Designing a Minibinder for a Methanomethylovorans Ligase

A phenylalanine sits on a loop of our target, tetrahydromethanopterin:alpha-L-glutamate ligase from Methanomethylovorans, and several strands of a 76-residue minibinder gather around its ring. Every structure and binding change here is a computer's prediction, not an observation.

Target: MQDRDKAIEIINELRDAVVKPVFGYKGKGIIRVRDGKMVEPDGTISQIPWKEQITQMIDSWGMLYIQEFIENQGRDIRVFVVNGKVLGSIYRSAQKGHWINNLSQGGTSSPCSLTPSQERICAKAAEAVGTVFAGVDLIEGPGGTMVLEVNGTPSGAGIYSSCGVNVAGHILDYIHLRE

Starting binder: DDDDIRHPRAYLLFLQRDEDGRRRLDVVPDISFVSRFAVDDVPVDVFYVRSRDGSTVIVVAKRGDEIVVERRRRRR

The two are predicted to dock like this:
């Protein structure tokens, strides 16, 4: 039995899936497969045989992370949480027609005000992971807000430029108080 | 139920070899993801996987070109 067949079965069952490298950063190396066809970052349908790419990823890394793609409005939310407290949040908006929202991939950031429910969800997600510092990624999908990931070493550059929050300074203050 | 955490369906697949040396792809469904922090002066990338009910925990860490995978099942 071909080992990639299980990955292909999952991708097809999800109908719209994102395959991410386990150790990737800032949206790099992500592929999207929708209804059996690869979707390029700019939203166009690729003619590239994505099943061979899946095989190459398995052979190269021995691992795949596959996540359901959540239809959204061309943006996600990055929330910065330190010691259970939300310090700030930004929208990360994809380039026009693109589906990758990461700033390093050409996305833009803007200030985001969370609802009280979203703030509680982020604090709860960070607590469940057990890190002092967390970047919580939210997506506003058709069924409401979902948590995509919790990142223990998120980049703070976008929030500083958009919201004026010095994430590194808050982490240093926290560490100093515990001494 | 407005405080319940919702997240998309997600799967971690990792390549194993059985006792006969045959390749198989193990699947961990319904997971959450924590990716990275630096440890001391050496970056250690951590990919933390927890099932929704807490029954399966997988930690994948990378230090340079070395990959460490620890899988635990909590039954009791």
């Amino acid at each position: 039995m071909q080992d990639r067949d299980k990955a292909i079965e999952i991708i097809n069952e999800l109908r719209d899936a994102v395959v991410k490298p386990v150790f990737g950063y800032k949206g790099k190396g992500i592929i999207r497969v929708r209804d059996g066809k690869m979707v390029e970052p700019d939203g166009t349908i690729s003619q590239i045989p994505w099943k061979e790419q899946i095989t190459q990823m398995i052979d190269s890394w021995g691992m795949l992370y596959i996540q359901e793609f959540i239809e959204n409005q061309g943006r996600d939310i990055r929330v910065f949480v330190v010691n259970g407290k939300v310090l700030g949040s930004i929208y990360r908006s994809a380039q026009k027609g693109h589906w990758i929202n990461n700033l390093s991939q050409g996305g833009t950031s803007s200030p985001c005000s969370l609802t009280p429910s979203q703030e509680r969800i982020c604090a709860k997600a960070a607590e469940a992971v057990g890190t002092v510092f967390a970047g919580v990624d939210l997506i506003e999908g058709p069924g409401g807000t979902m948590v995509l990931e919790v990142n223990g070493t998120p980049s703070g550059a976008g929030i500083y430029s958009s919201c004026g929050v010095n994430v590194a300074g808050h982490i240093l203050d926290y560490i100093h108080l515990r001494e | 139920d407005d405080d319940d955490i919702r997240h998309p369906r997600a799967y971690l697949l990792f390549l194993q070899r059985d006792e006969d040396g045959r390749r198989r792809l193990d699947v961990v469904p319904d997971i959450s993801f924590v990716s990275r922090f630096a440890v001391d002066d050496v970056p250690v990338d951590v990919f933390y996987v927890r099932s929704r009910d807490g029954s399966t925990v997988i930690v994948v860490a990378k230090r340079g070109d070395e990959i460490v995978v620890e899988r635990r099942r909590r039954r009791r």

All swaps are in the binder. Each step is compared with the working design, the best one so far.

1. Q: Is predicted binding enhanced by D4E? A: No, essentially unaltered. The binder's loop residue Asp4 only grazes target Ile121 and Lys124, and the longer Glu4 grazes just Ile121. Neither acid is much engaged, and we keep the starting design.

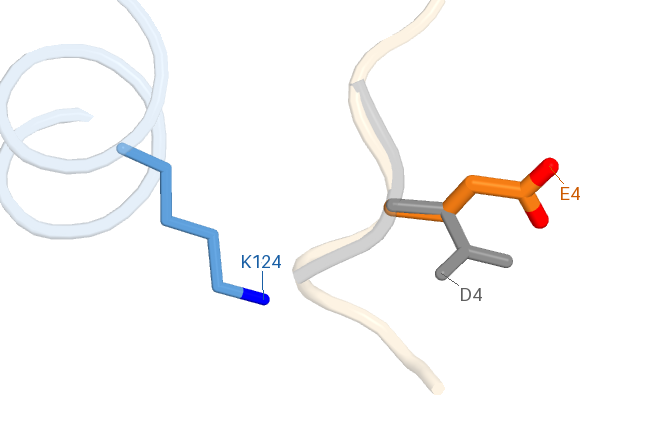
D4E beside target Lys124, with the old side chain gray, the new one orange and the target blue. Dashes in these pictures mark polar contacts in a single prediction; the discussion ignores those that don't recur across predictions.

2. Q: Would L13I/V34A/K62R help or hurt the modelled interaction? A: Neither, really. On the binder's first strand, Ile13 lies against target Ala7, Ile10 and Ile66, as leucine does. Binder Ala34 adds contact with target Tyr65, while Arg62 takes lysine's place against the loop phenylalanine, target Phe23. We keep none of them.

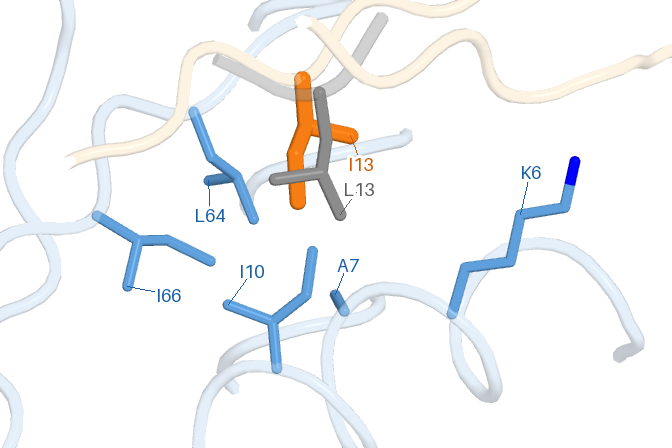
L13I among target Lys6, Ala7, Ile10, Leu64 and Ile66.

3. Q: With V34P, would you expect a stronger or weaker binder? A: Stronger, by prediction. On the binder's third strand, Pro34 retains valine's backbone hydrogen bond to target Val150 and adds packing against target Tyr65 and Glu149. Its rigid ring may steady the strand while filling that space. V34P enters the working design.

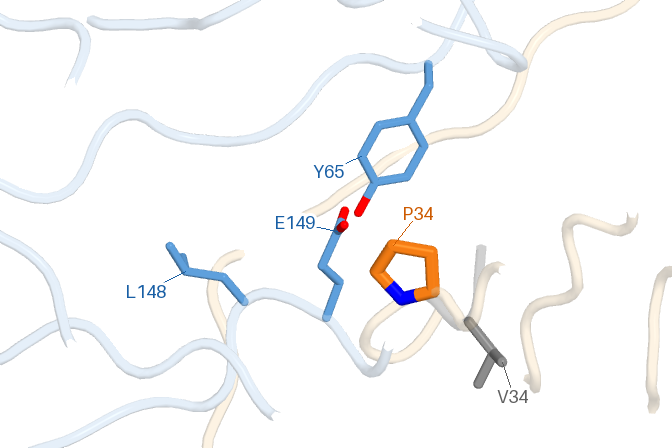
V34P near target Tyr65, Leu148 and Glu149, with the old binder laid onto the new pose.

4. Q: Claim: H7F gives a better predicted binder than the working design. Agree or disagree? A: Disagree; it's about equal. Histidine and phenylalanine alike merely brush target Met146 and Val147 from this loop position. A greasier ring seems to offer little where so little is buried, and His7 stays in the binder.

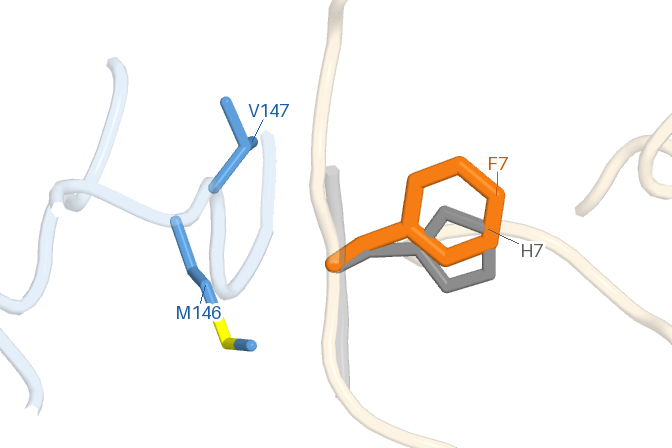
H7F beside target Met146 and Val147.

5. Q: So if I introduce Y11V/F14N/R23H, does predicted binding go down? A: Yes, it drops. On the binder's first strand, Val11 still meets target Ile10 but falls short of Leu14, which tyrosine reaches. Binder Asn14 stays against target Met63. On the second strand, His23 loses arginine's salt bridges to target Asp3 and Asp59. Any of these could contribute, and all are discarded.

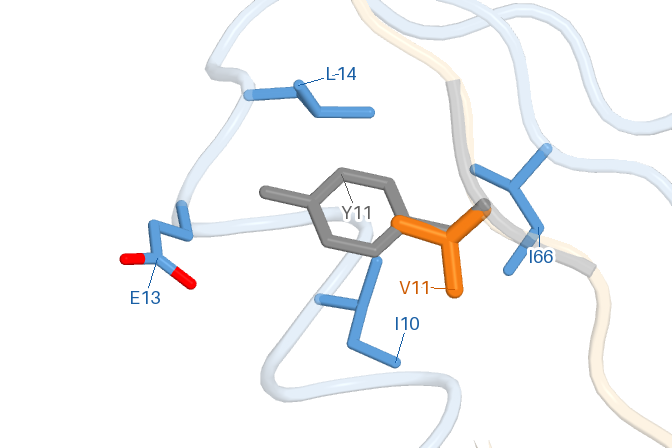
Y11V near target Ile10, Glu13, Leu14 and Ile66.

6. Q: Does Y11F/R23Y/D40E outperform the working design in computed binding? A: No, they perform alike, so nothing carries forward. Binder Phe11 covers both target Ile10 and Leu14, binder Tyr23 gives up the salt bridges, and the loop's Glu40 loses an already faint contact. Those bridges therefore look dispensable here, and the ring at binder position 11 may matter more than its hydroxyl.

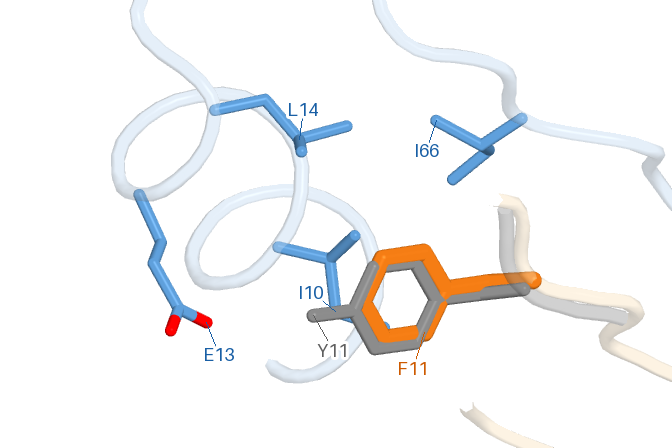
Y11F near target Ile10, Glu13, Leu14 and Ile66.

7. Q: Is modelled binding enhanced by L13I/D45V? A: Yes, enhanced. Binder Ile13 again matches leucine's contacts. On the fourth strand, Val45 meets target Val22 and Phe23, whereas aspartate meets only Phe23, and binder Pro43 now joins in against that ring. Removing a charge from a hydrophobic patch is a plausible benefit, though neither swap is tested alone. Both join the working design.

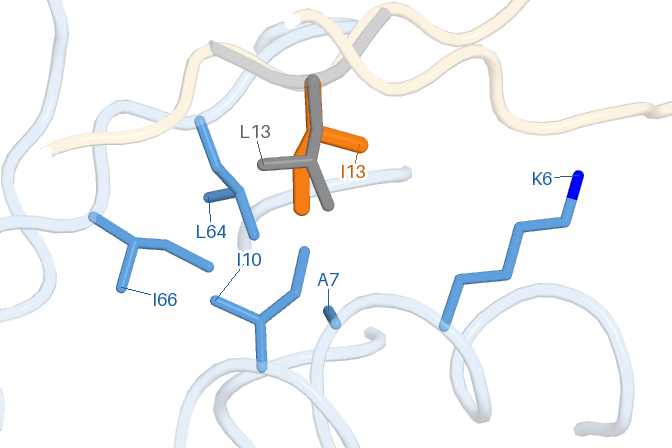
L13I among target Lys6, Ala7, Ile10, Leu64 and Ile66.

8. Q: Should we expect R6Y/A10Y/R36I to help or hurt? A: Hurt, the model says. Binder Tyr6 trades a hydrogen bond to target Gly143 for packing, and binder Tyr10 gains one to the backbone of target Leu148. On the third strand, Ile36 keeps its backbone pairing but forfeits arginine's salt bridge to target Glu149 and hydrogen bond to Val22. The lost polar contacts may outweigh the gains, and we leave all three behind.

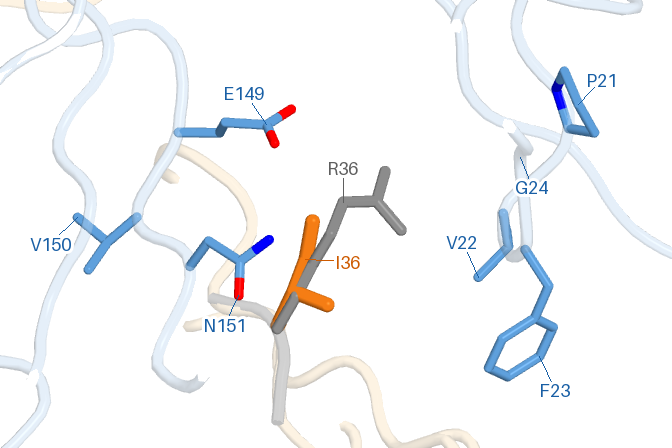
R36I near target Val22, Phe23, Glu149, Val150 and Asn151.

9. Q: If R9Y/Y11I/I31W were made, would you predict a stronger or weaker binder? A: Much weaker. The binder's loop residue Tyr9 cannot form arginine's salt bridge to target Glu68. Binder Ile11, like valine earlier, misses target Leu14, and the bulky Trp31 leaves target Tyr65, where isoleucine rests. The whole pose shifts, so blame is hard to assign. The working design stands.

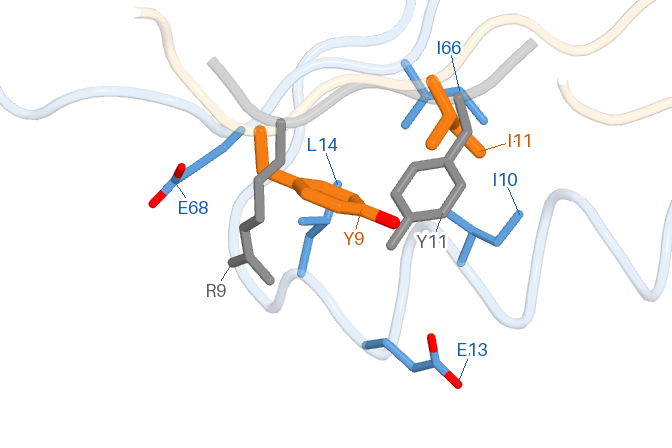
R9Y and Y11I near target Ile10, Glu13, Leu14, Ile66 and Glu68.

10. Q: Claim: L25M/F47R improves predicted binding. Agree or disagree? A: Disagree; it is predicted to bind worse. On the binder's second strand, Met25 preserves leucine's packing against target Asp3, Lys6 and Ile58, though a hydrogen bond to Lys6 goes. On the fourth, Arg47 abandons target Val22 and Tyr65, a surface that probably suits phenylalanine better than a charged chain. Neither swap is kept.

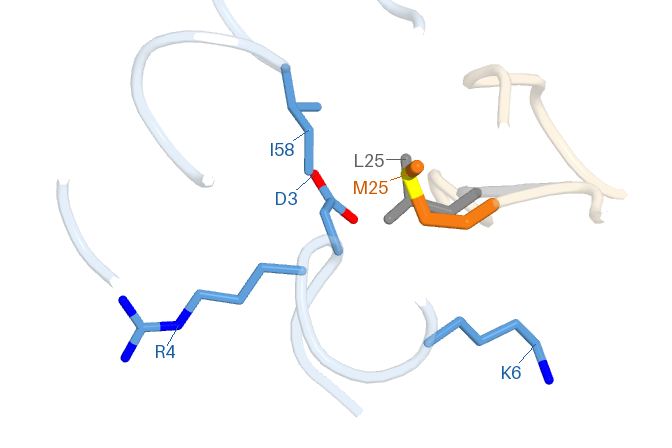
L25M near target Asp3, Arg4, Lys6 and Ile58.

11. Q: So if I introduce V69I, does computed binding go down? A: No, it holds steady. The extra carbon on the binder's sixth strand turns a glancing touch of target Met63 into real packing. That added contact brings no clear gain, and the binder keeps Val69.

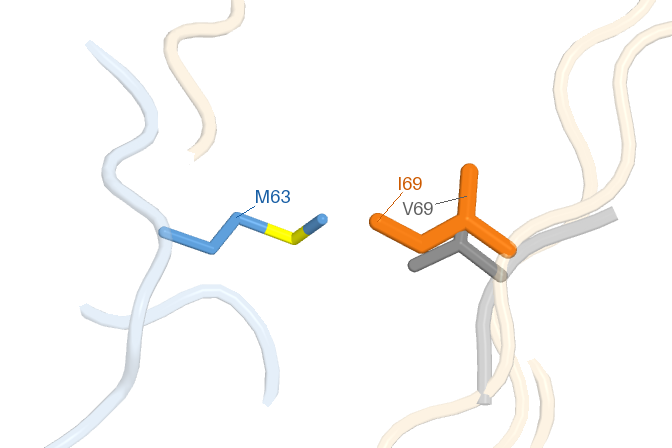
V69I beside target Met63.

12. Q: Is F14Y/S35A/A38V predicted to outperform the working design? A: Yes, it outperforms. Binder Tyr14 rests on target Met63 as phenylalanine does. On the third strand, Ala35 settles against target Val129, which serine hardly touches, while Val38 remains marginal beside target Thr153. A nonpolar methyl may suit that valine, but these modest changes do not single out a cause. All three enter the working design.

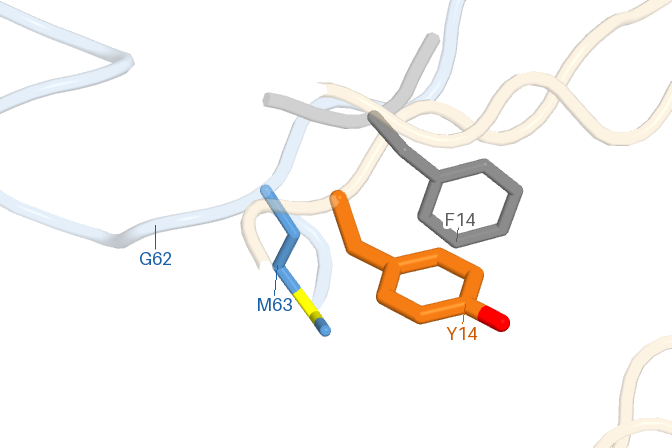
F14Y beside target Gly62 and Met63.

13. Q: Is predicted binding enhanced by L25D/K62A/E70R? A: No, greatly diminished. Binder Asp25 loses all of leucine's contacts with target Asp3, Lys6 and Ile58. Binder Ala62 still meets target Phe23, and Arg70, on the sixth strand, adds target Ile175 to its contact with Tyr174. A short acid plausibly fits badly between a hydrophobic residue and another acid, although its effect is not isolated. We discard the set.

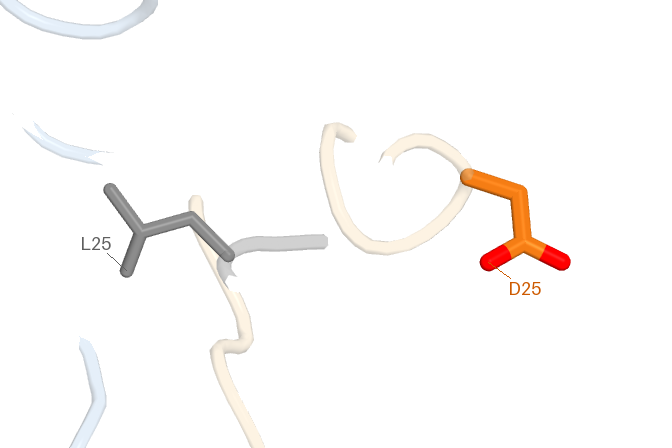
L25D, with the old binder laid onto the new pose and no target residue close enough to draw.

14. Q: Would V39I help or hurt the computed interaction? A: Neither, really. On the binder's third strand, Val39 leans on target Ile171, while the larger Ile39 finds no lasting partner. Binder Ile67 meanwhile picks up target Trp61, perhaps compensating. We retain valine.

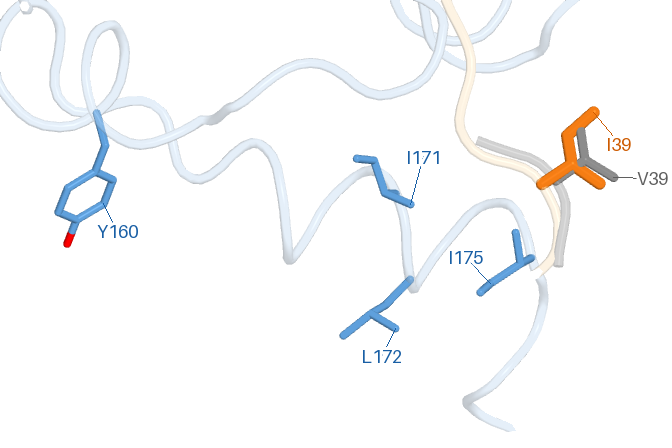
V39I near target Tyr160, Ile171, Leu172 and Ile175.

15. Q: Would you expect A35E/Y48F/I67V to make a stronger or weaker binder? A: Weaker, in the model. Binder Glu35 puts a charge against hydrophobic target Val129, and Phe48, on the fourth strand, loses tyrosine's contact with that same residue. On the sixth strand, the shorter Val67 keeps target Met63 but lets go of Phe23. Each could cost something, and none is kept.

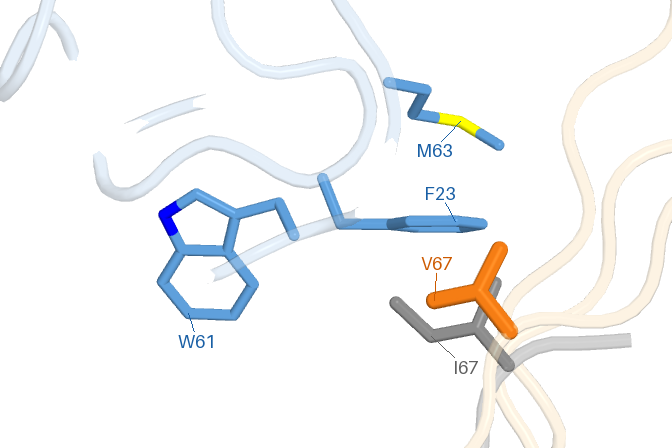
I67V near target Phe23, Trp61 and Met63.

The best design comes from step 12 and carries L13I/F14Y/V34P/S35A/A38V/D45V. It is predicted to bind far better than the start, with a confidently modelled interface.

Final binder: DDDDIRHPRAYLIYLQRDEDGRRRLDVVPDISFPARFVVDDVPVVVFYVRSRDGSTVIVVAKRGDEIVVERRRRRR

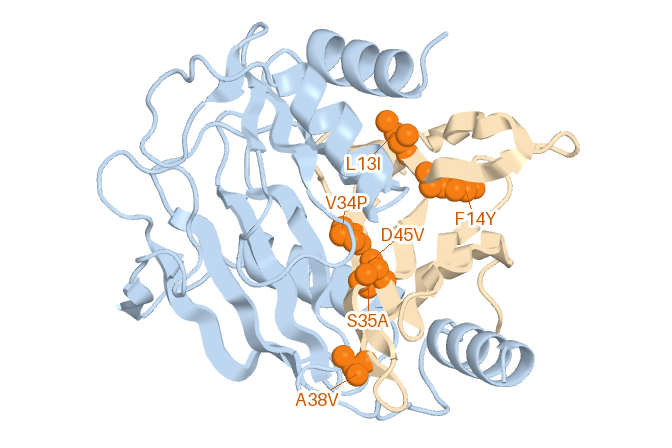
The final complex, with the target pale blue, the binder pale orange and side chains that differ from the start as orange spheres.

So what does this target want? The predictions favor backbone pairing with two target stretches, Gly62 to Glu68 and Val147 to Gly152, supported by hydrophobic side chains. The best-supported choice is proline at binder position 34, against target Tyr65 and Glu149.

Evidence from grouped swaps is less certain. It favors binder Val45, Phe47 and Ile67 around target Val22 and Phe23, and binder Ala35 and Tyr48 against target Val129. It also favors an aromatic ring at binder position 11 to span target Ile10 and Leu14, leucine or isoleucine at 13, leucine at 25, and arginines at 9 and 36 facing the target's glutamates.

The predictions caution against charges at binder positions 25, 35, 45 and 47, branched aliphatic residues at 11, and tryptophan at 31. The small changes tried at the fringe positions 4, 7, 39 and 69 offer little.